The target is a DUF1893 domain-containing protein from a Candidatus Bathyarchaeota archaeon. Its binding site combines acidic patches, exposed arginines and nonpolar side chains, and the binder is a nanobody that meets it largely through CDR3.

Target sequence: MPRSYTWLMKVLEDEELELVIAKDNNIIYRGRGEGIRPLIDAIDTIGLNDLRGAILADRVVGLAASYLVTYAGFSEVHGLIVSRSAASFLESRGITLYWMEMVDAILDRSRSSLCPFEKLALKARSPREFYLTLRKQSIR

Starting nanobody: QVQLQESGGGLVQAGGSLRLSCVASGRTDILDKMVWFRQAPGKERKFVAAIRGSSTRYAESVKGRFTISRDNAKNTVHLQMNSLKPEDTAVYYCHSRERYTYYSYWGKGTQVTVSS

Structure prediction before any mutation:
Amino acid sequence: MPRSYTWLMKVLEDEELELVIAKDNNIIYRGRGEGIRPLIDAIDTIGLNDLRGAILADRVVGLAASYLVTYAGFSEVHGLIVSRSAASFLESRGITLYWMEMVDAILDRSRSSLCPFEKLALKARSPREFYLTLRKQSIR
Amino acid sequence: QVQLQESGGGLVQAGGSLRLSCVASGRTDILDKMVWFRQAPGKERKFVAAIRGSSTRYAESVKGRFTISRDNAKNTVHLQMNSLKPEDTAVYYCHSRERYTYYSYWGKGTQVTVSS
């Protein structure tokens, strides 16, 4: 289903969130912030056992987010803005995707090159390697 | 880059009114919607009102009392706050995000204090 406005996307927009996570039709997490951090925070807070099979609604889904989605074991992603590379990757991993708008790439602030997290994701060999790289950088 | 600056806060008696302004400067053409949040001491930041184009949205606690509006020529968004209550006391923040990227912007906030 390429384009669909879902109930979880409506929650995301109505509450001005960056992401929302649901499991068994119950919202289990609400994330604010920017970049990839809200998703990293959700993984660290909730844990992989509780995230497995959950549904993610997220405002911007690039390759970086799709790697974390795969690592965490989400079954569905509902993205307002989804990159073509994220869509291709999620499809290759059998993760159901609903999206509102598809874009070629997630760019940096200058809009002349990829977002730094997207560049980092391109260098990673697997979702697990990507998550570990981010965790290493976020250990302050 | 983008900068947001709030103004118009102050001390007002319950039942009174205040008008907040948020001026955006820099590359404002890349911004999506403009949003007001507020944060009471010791509480989390909460949504107040948003405007995108002519479309507006309000938190239930402020519907009918607050009005968000936009002056496109001045890159300014206003929050008209009427029938103010002590529970409206908070720091009010202006917020916006870029539509197609991860980036977002916050103002420094303006204090609103409503006395009984």
């Amino acid at each position: 289903m390429p384009r669909s406005y879902t109930w979880l996307m409506k929650v995301l927009e109505d509450e001005e969130l960056e992401l929302v996570i649901a499991k068994d039709n119950n919202i289990i997490y609400r994330g604010r912030g920017e970049g990839i951090r809200p998703l990293i925070d959700a993984i660290d807070t909730i844990g992989l056992n509780d995230l497995r099979g959950a549904i993610l609604a997220d405002r911007v889904v690039g390759l970086a987010a799709s790697y974390l989605v795969t690592y965490a074991g989400f079954s569905e992603v509902h993205g307002l803005i989804v990159s073509r590379s994220a869509a291709s990757f999620l499809e290759s991993r059998g993760i159901t995707l609903y999206w509102m708008e598809m874009v070629d790439a997630i760019l940096d602030r200058s809009r002349s090159s990829l977002c730094p997290f997207e560049k980092l994701a391109l260098k990673a060999r697997s979702p697990r390697e990507f998550y570990l790289t981010l965790r290493k950088q976020s250990i302050r | 880059q983008v900068q947001l600056q709030e103004s118009g806060g102050g001390l007002v008696q319950a039942g009174g009114s205040l008008r907040l302004s948020c001026v955006a400067s820099g590359r404002t053409d890349i911004l999506d919607k403009m949003v007001w949040f507020r944060q009471a001491p010791g509480k989390e930041r909460k949504f107040v009102a948003a405007i995108r184009g002519s479309s507006t949205r309000y938190a239930e606690s402020v519907k009918g009392r607050f009005t968000i509006s936009r002056d496109n020529a001045k890159n300014t968004v206003h929050l008209q706050m009427n029938s103010l209550k002590p529970e409206d006391t908070a720091v009010y923040y202006c917020h916006s995000r870029e539509r197609y990227t991860y980036y977002s912007y916050w103002g420094k906030g303006t204090q609103v204090t409503v006395s009984s």

All structures and binding effects here are computed, not measured. Residues are numbered sequentially along each chain, not by an antibody scheme. Mutations are always in the nanobody, and each variant is built on and compared with the template, the best design so far.

In CDR3, Y102 rests against target G35, V60, I106 and C115, and Y105 against target R109. What happens to predicted binding with Y102->F plus Y105->N? It gets much weaker, and no reliable pose emerges. Losing a hydroxyl at 102 or a ring at 105 could be responsible, but the pair does not separate them.

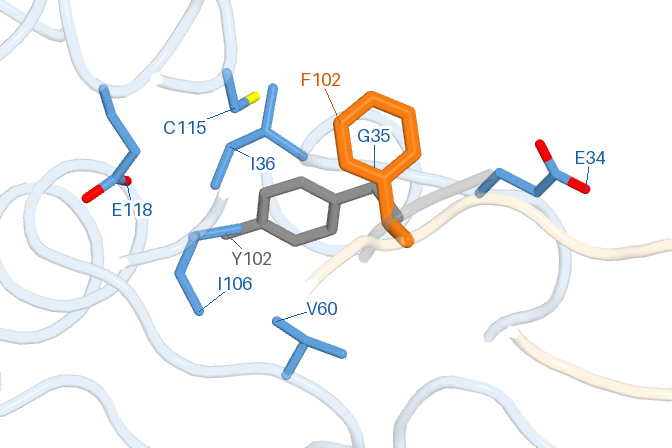
Y102->F near target G35, V60, I106 and C115, with the old side chain gray, the new one orange and target residues blue. Only one of the repeated predictions is pictured each time, with dashes for its possible hydrogen bonds; the discussion ignores those that don't recur across predictions.

S104 in CDR3 hydrogen-bonds to target E34 through its side chain and backbone. Is any binding penalty predicted for S104->R? None, and no bonus either, so the template stays. The arginine keeps the backbone bond and forms a salt bridge with target E18. However, nanobody R97 loses its own bridge to E18, and the new charge sits near target R59, so gains and losses may cancel.

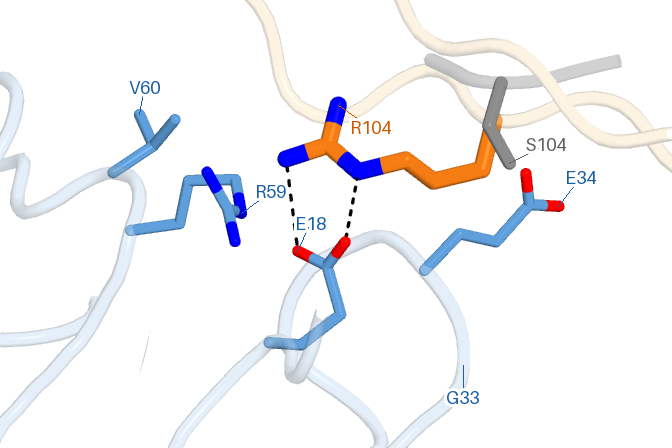
S104->R near target E18, E34 and R59.

In CDR3, R99 makes a backbone hydrogen bond to target R59 and a salt bridge with target E101, while Y100 lies against target I81, E101 and V103. Does R99->P with Y100->R give the target a stronger predicted partner? Yes, and this becomes the template. P99 only grazes target R111, while R100 takes over the E101 bridge and keeps contact with I81 and V103. Nanobody F37 and R97 gain contacts with target E16, and R45 with target R32. Arginine probably suits this spot by offering both a greasy stem and a charged tip, and proline may stiffen the loop, though neither mutation is tested alone.

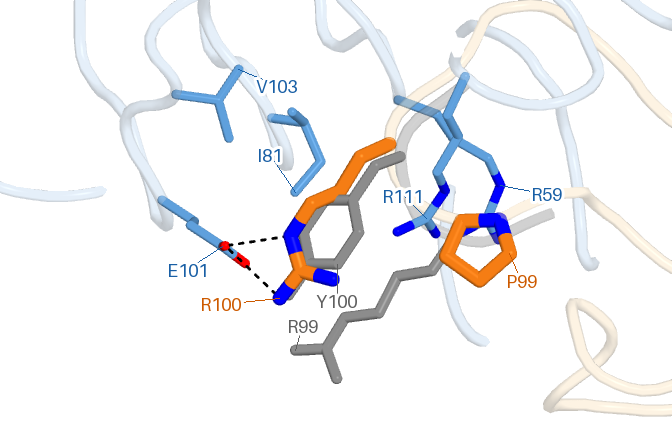
R99->P and Y100->R near target R59, I81, E101, V103 and R111.

R97 in CDR3 forms salt bridges with target E16 and E18, close to target R59. True or false: the R97->E variant is predicted to bind less tightly than the template. True, by a wide margin, and it has no dependable pose. Repulsion from two glutamates likely outweighs any attraction to R59.

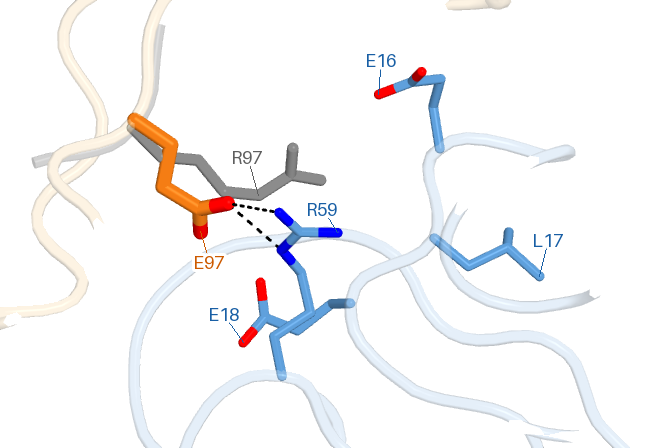
R97->E near target E16, E18 and R59.

Y102 now touches target G35, I36, V60, I106, C115 and E118, with hydrogen bonds to E118 and the backbones of G35 and G62. How does predicted binding respond to Y102->L? It falls sharply, leaving the pose uncertain. This template may depend on tyrosine's reach and hydroxyl, both of which leucine lacks.

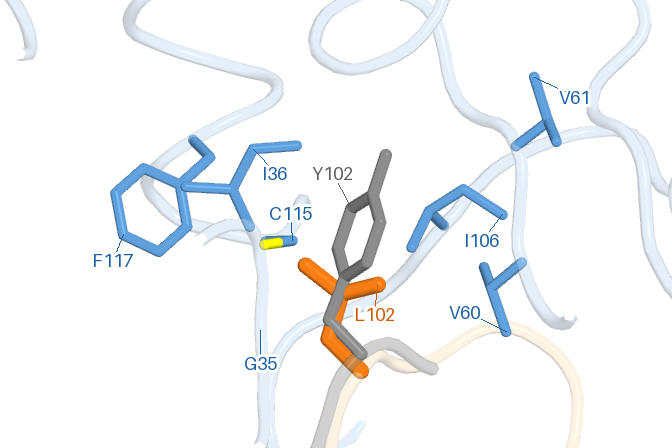
Y102->L near target G35, I36, V60, I106 and C115.

Next along CDR3, Y103 lies against target D108 and R109. Any predicted binding penalty from Y103->D? Yes, a large one, with no convincing placement on the target. Aspartate gives up the broad ring and probably brings an unwelcome negative charge beside D108.

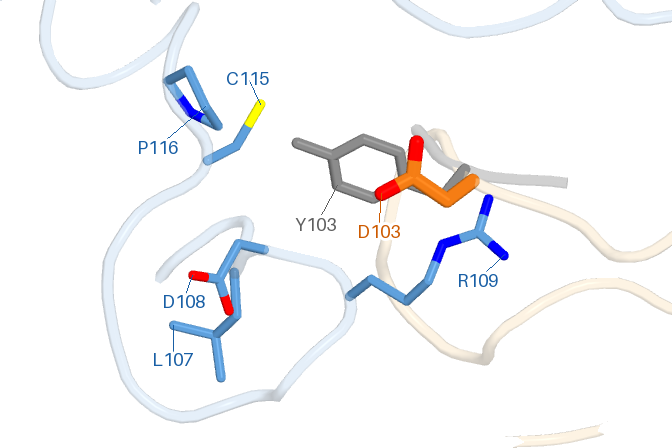
Y103->D near target D108 and R109.

The template still has Y103 on target D108 and R109, and S104 hydrogen-bonded to target E34. Does Y103->N with S104->T make a stronger predicted partner? No, a far weaker one. T104 keeps the bond to E34 and N103 hydrogen-bonds to R109, but the D108 contact disappears, as does that between nanobody Y102 and target E118. The missing ring is a plausible cause, although threonine may contribute.

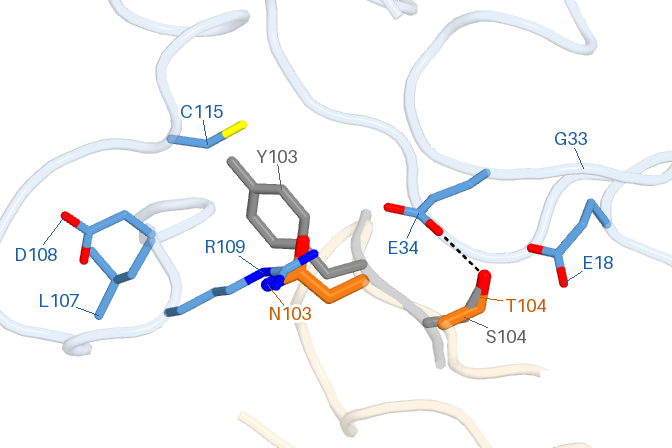
Y103->N and S104->T near target E34, D108 and R109.

Y103->M replaces the same ring beside target D108 and R109 with a flexible, nonpolar chain. True or false: this variant is expected to bind less tightly. True, much less tightly, and its pose is unresolved. Together, the replacements at 103 suggest that tyrosine's flat ring, or its hydroxyl, matters more than greasiness alone.

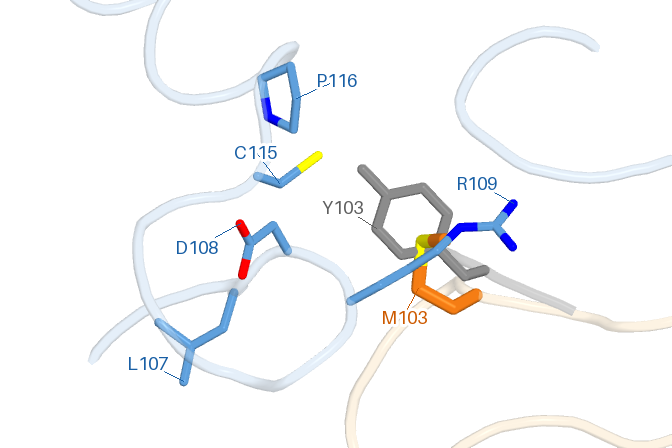
Y103->M near target D108 and R109, with the variant overlaid on the template's pose.

P99 brushes target R111, and Y105 leans on target R109. What happens to predicted binding with P99->E and Y105->F? It gets weaker. Neither new residue holds a steady target contact. Nanobody R97 also loses its bond to the backbone of target E16, and Y102 its contact with target E118. A looser loop, an added negative charge or the missing hydroxyl could each be responsible.

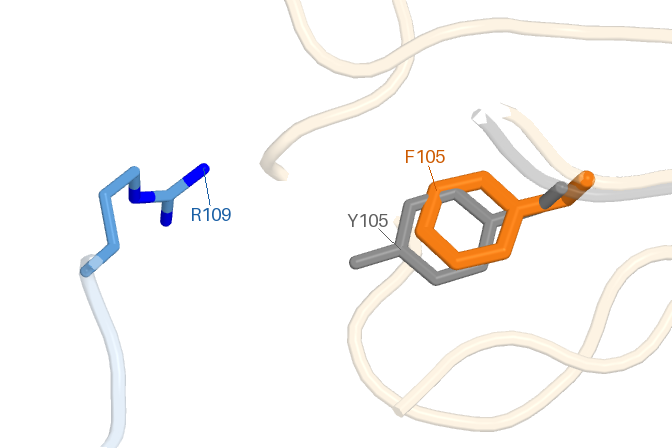
Y105->F near target R109.

E98 in CDR3 touches target R109. Does E98->Q carry a predicted binding penalty? None; it is a bonus, and Q98 joins the template. Glutamine keeps the contact and adds a hydrogen bond to the R109 backbone. Its amide can donate such a bond where a carboxylate cannot, and dropping a negative charge near target D108 may also help.

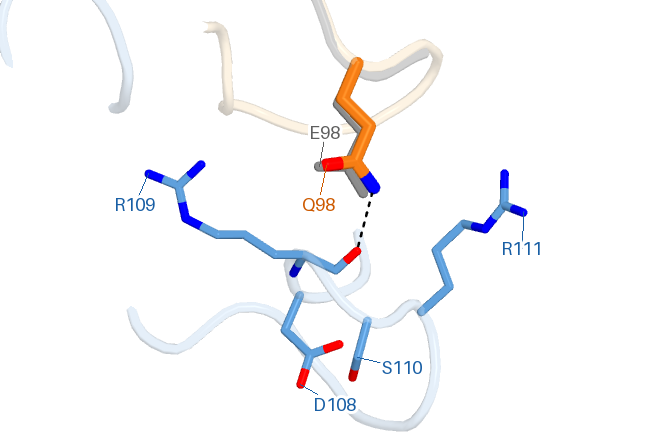
E98->Q near target D108, R109 and R111.

S104 still hydrogen-bonds to target E34. With P99, R100 and Q98 in place, does S104->R give a stronger predicted partner? Yes, and it is carried forward. R104 lies along target E18 and E34, forming a salt bridge with the first and a backbone bond to the second, while nanobody Y102 loses its hydrogen bond to target E118. This time R97 keeps its E18 bridge and no close approach of R104 to target R59 appears, which may explain the different result.

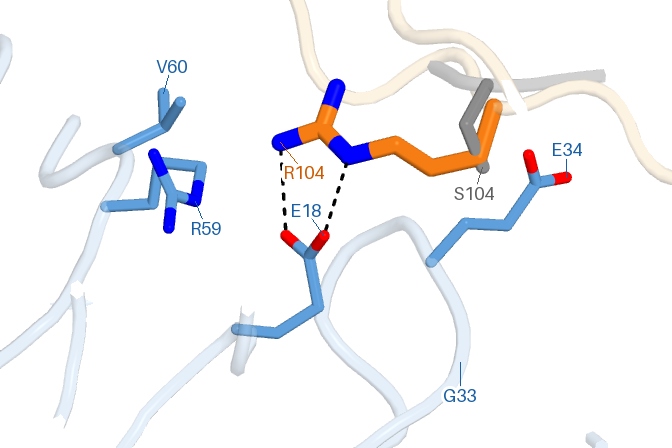
S104->R near target E18, E34 and R59.

K33 in CDR1 and R57 in CDR2 both form salt bridges with target E16, and R57 also bonds to the backbones of target E13 and D14. True or false: the variant with K33->R and R57->S is predicted to bind less tightly. True, far less, with no trustworthy pose. Serine is probably too short to replace those bonds, though the bulkier arginine at 33 may share the blame.

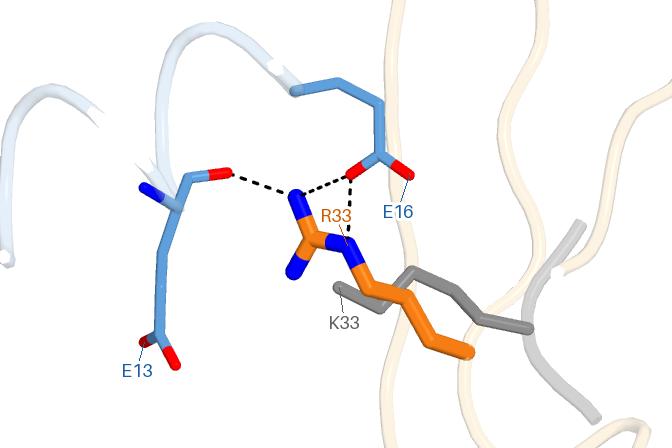
K33->R near target E13 and E16.

Y105 now hydrogen-bonds to target R109. What does Y105->H do to predicted binding? It weakens it greatly. Histidine makes no lasting target contact, and nanobody R100 no longer rests against target E101. The shorter side chain likely cannot reach as tyrosine's hydroxyl does.

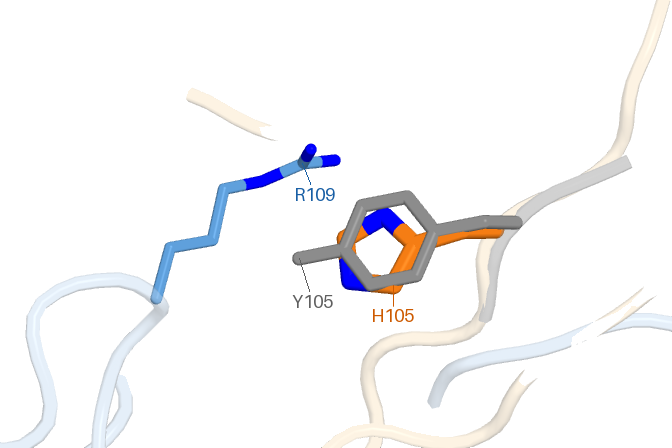
Y105->H near target R109.

G53 in CDR2 has no steady target contact, while Y102 touches target G35, V60, I106 and C115 and bonds to the G35 and G62 backbones. Any predicted binding penalty from G53->D with Y102->L? None; binding improves, and both enter the template. D53 stays clear of the target. L102 keeps only the G35 backbone bond and the contacts with G35 and V60, while framework E44 gains contact with target R32. These contacts do not readily explain the gain. Leucine was costly earlier, so D53, the intervening Q98 and R104, or some combination presumably changes what this position needs.

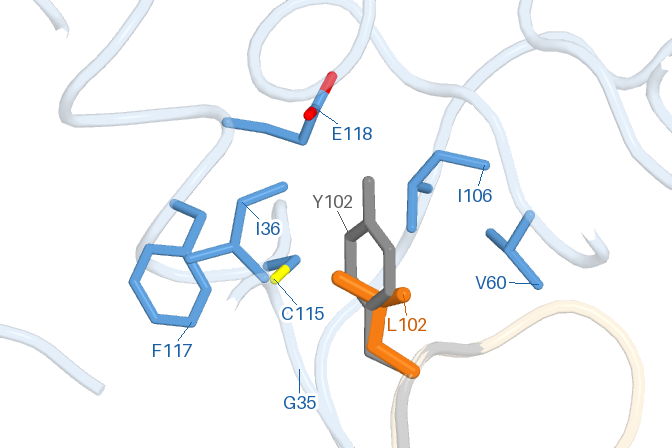
Y102->L near target G35, V60, I106 and C115.

L102 now sits against target G35 and V60. Does L102->N offer the target a stronger predicted partner? No, a much weaker one, without a credible pose. Asparagine is similar in size, so its polar amide is probably a poor match for this nonpolar patch.

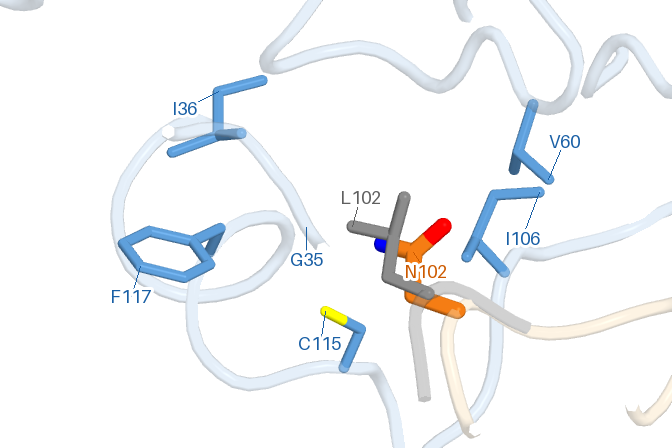
L102->N near target G35, V60 and I106.

The best design overall carries G53->D, E98->Q, R99->P, Y100->R, Y102->L and S104->R. It is predicted to bind far better than the starting nanobody, and its interface is modelled with confidence.

Final nanobody: QVQLQESGGGLVQAGGSLRLSCVASGRTDILDKMVWFRQAPGKERKFVAAIRDSSTRYAESVKGRFTISRDNAKNTVHLQMNSLKPEDTAVYYCHSRQPRTLYRYWGKGTQVTVSS

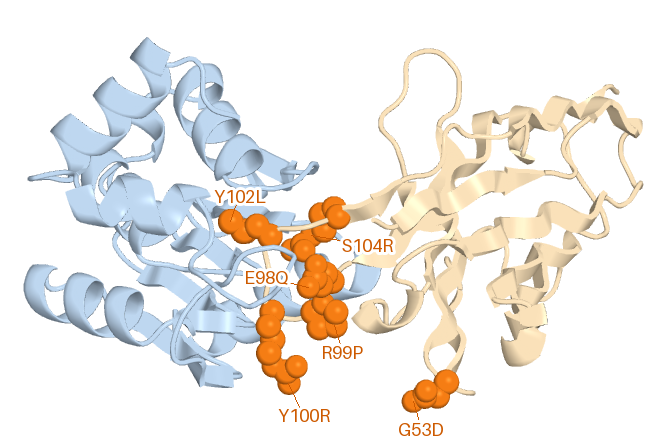
The whole final complex, with the target pale blue, the nanobody pale orange and the side chains that differ from the start as orange spheres.

The predictions favor a binder that meets this target's glutamates with long, positive side chains. Nanobody K33, R57 and R97 surround target E16, R100 pairs with target E101 while covering I81 and V103, and R104 joins R97 at target E18, a benefit seen only after other CDR3 changes. Around target D108 and R109, they favor a neutral amide at nanobody position 98 and tyrosines at 103 and 105. Position 102 appears to need a sizable hydrophobic side chain against target G35 and V60, with the choice of tyrosine or leucine depending on the rest of the binder. They argue against a negative charge at 97 or 103, a small polar residue at 102, and giving up either tyrosine beside target R109.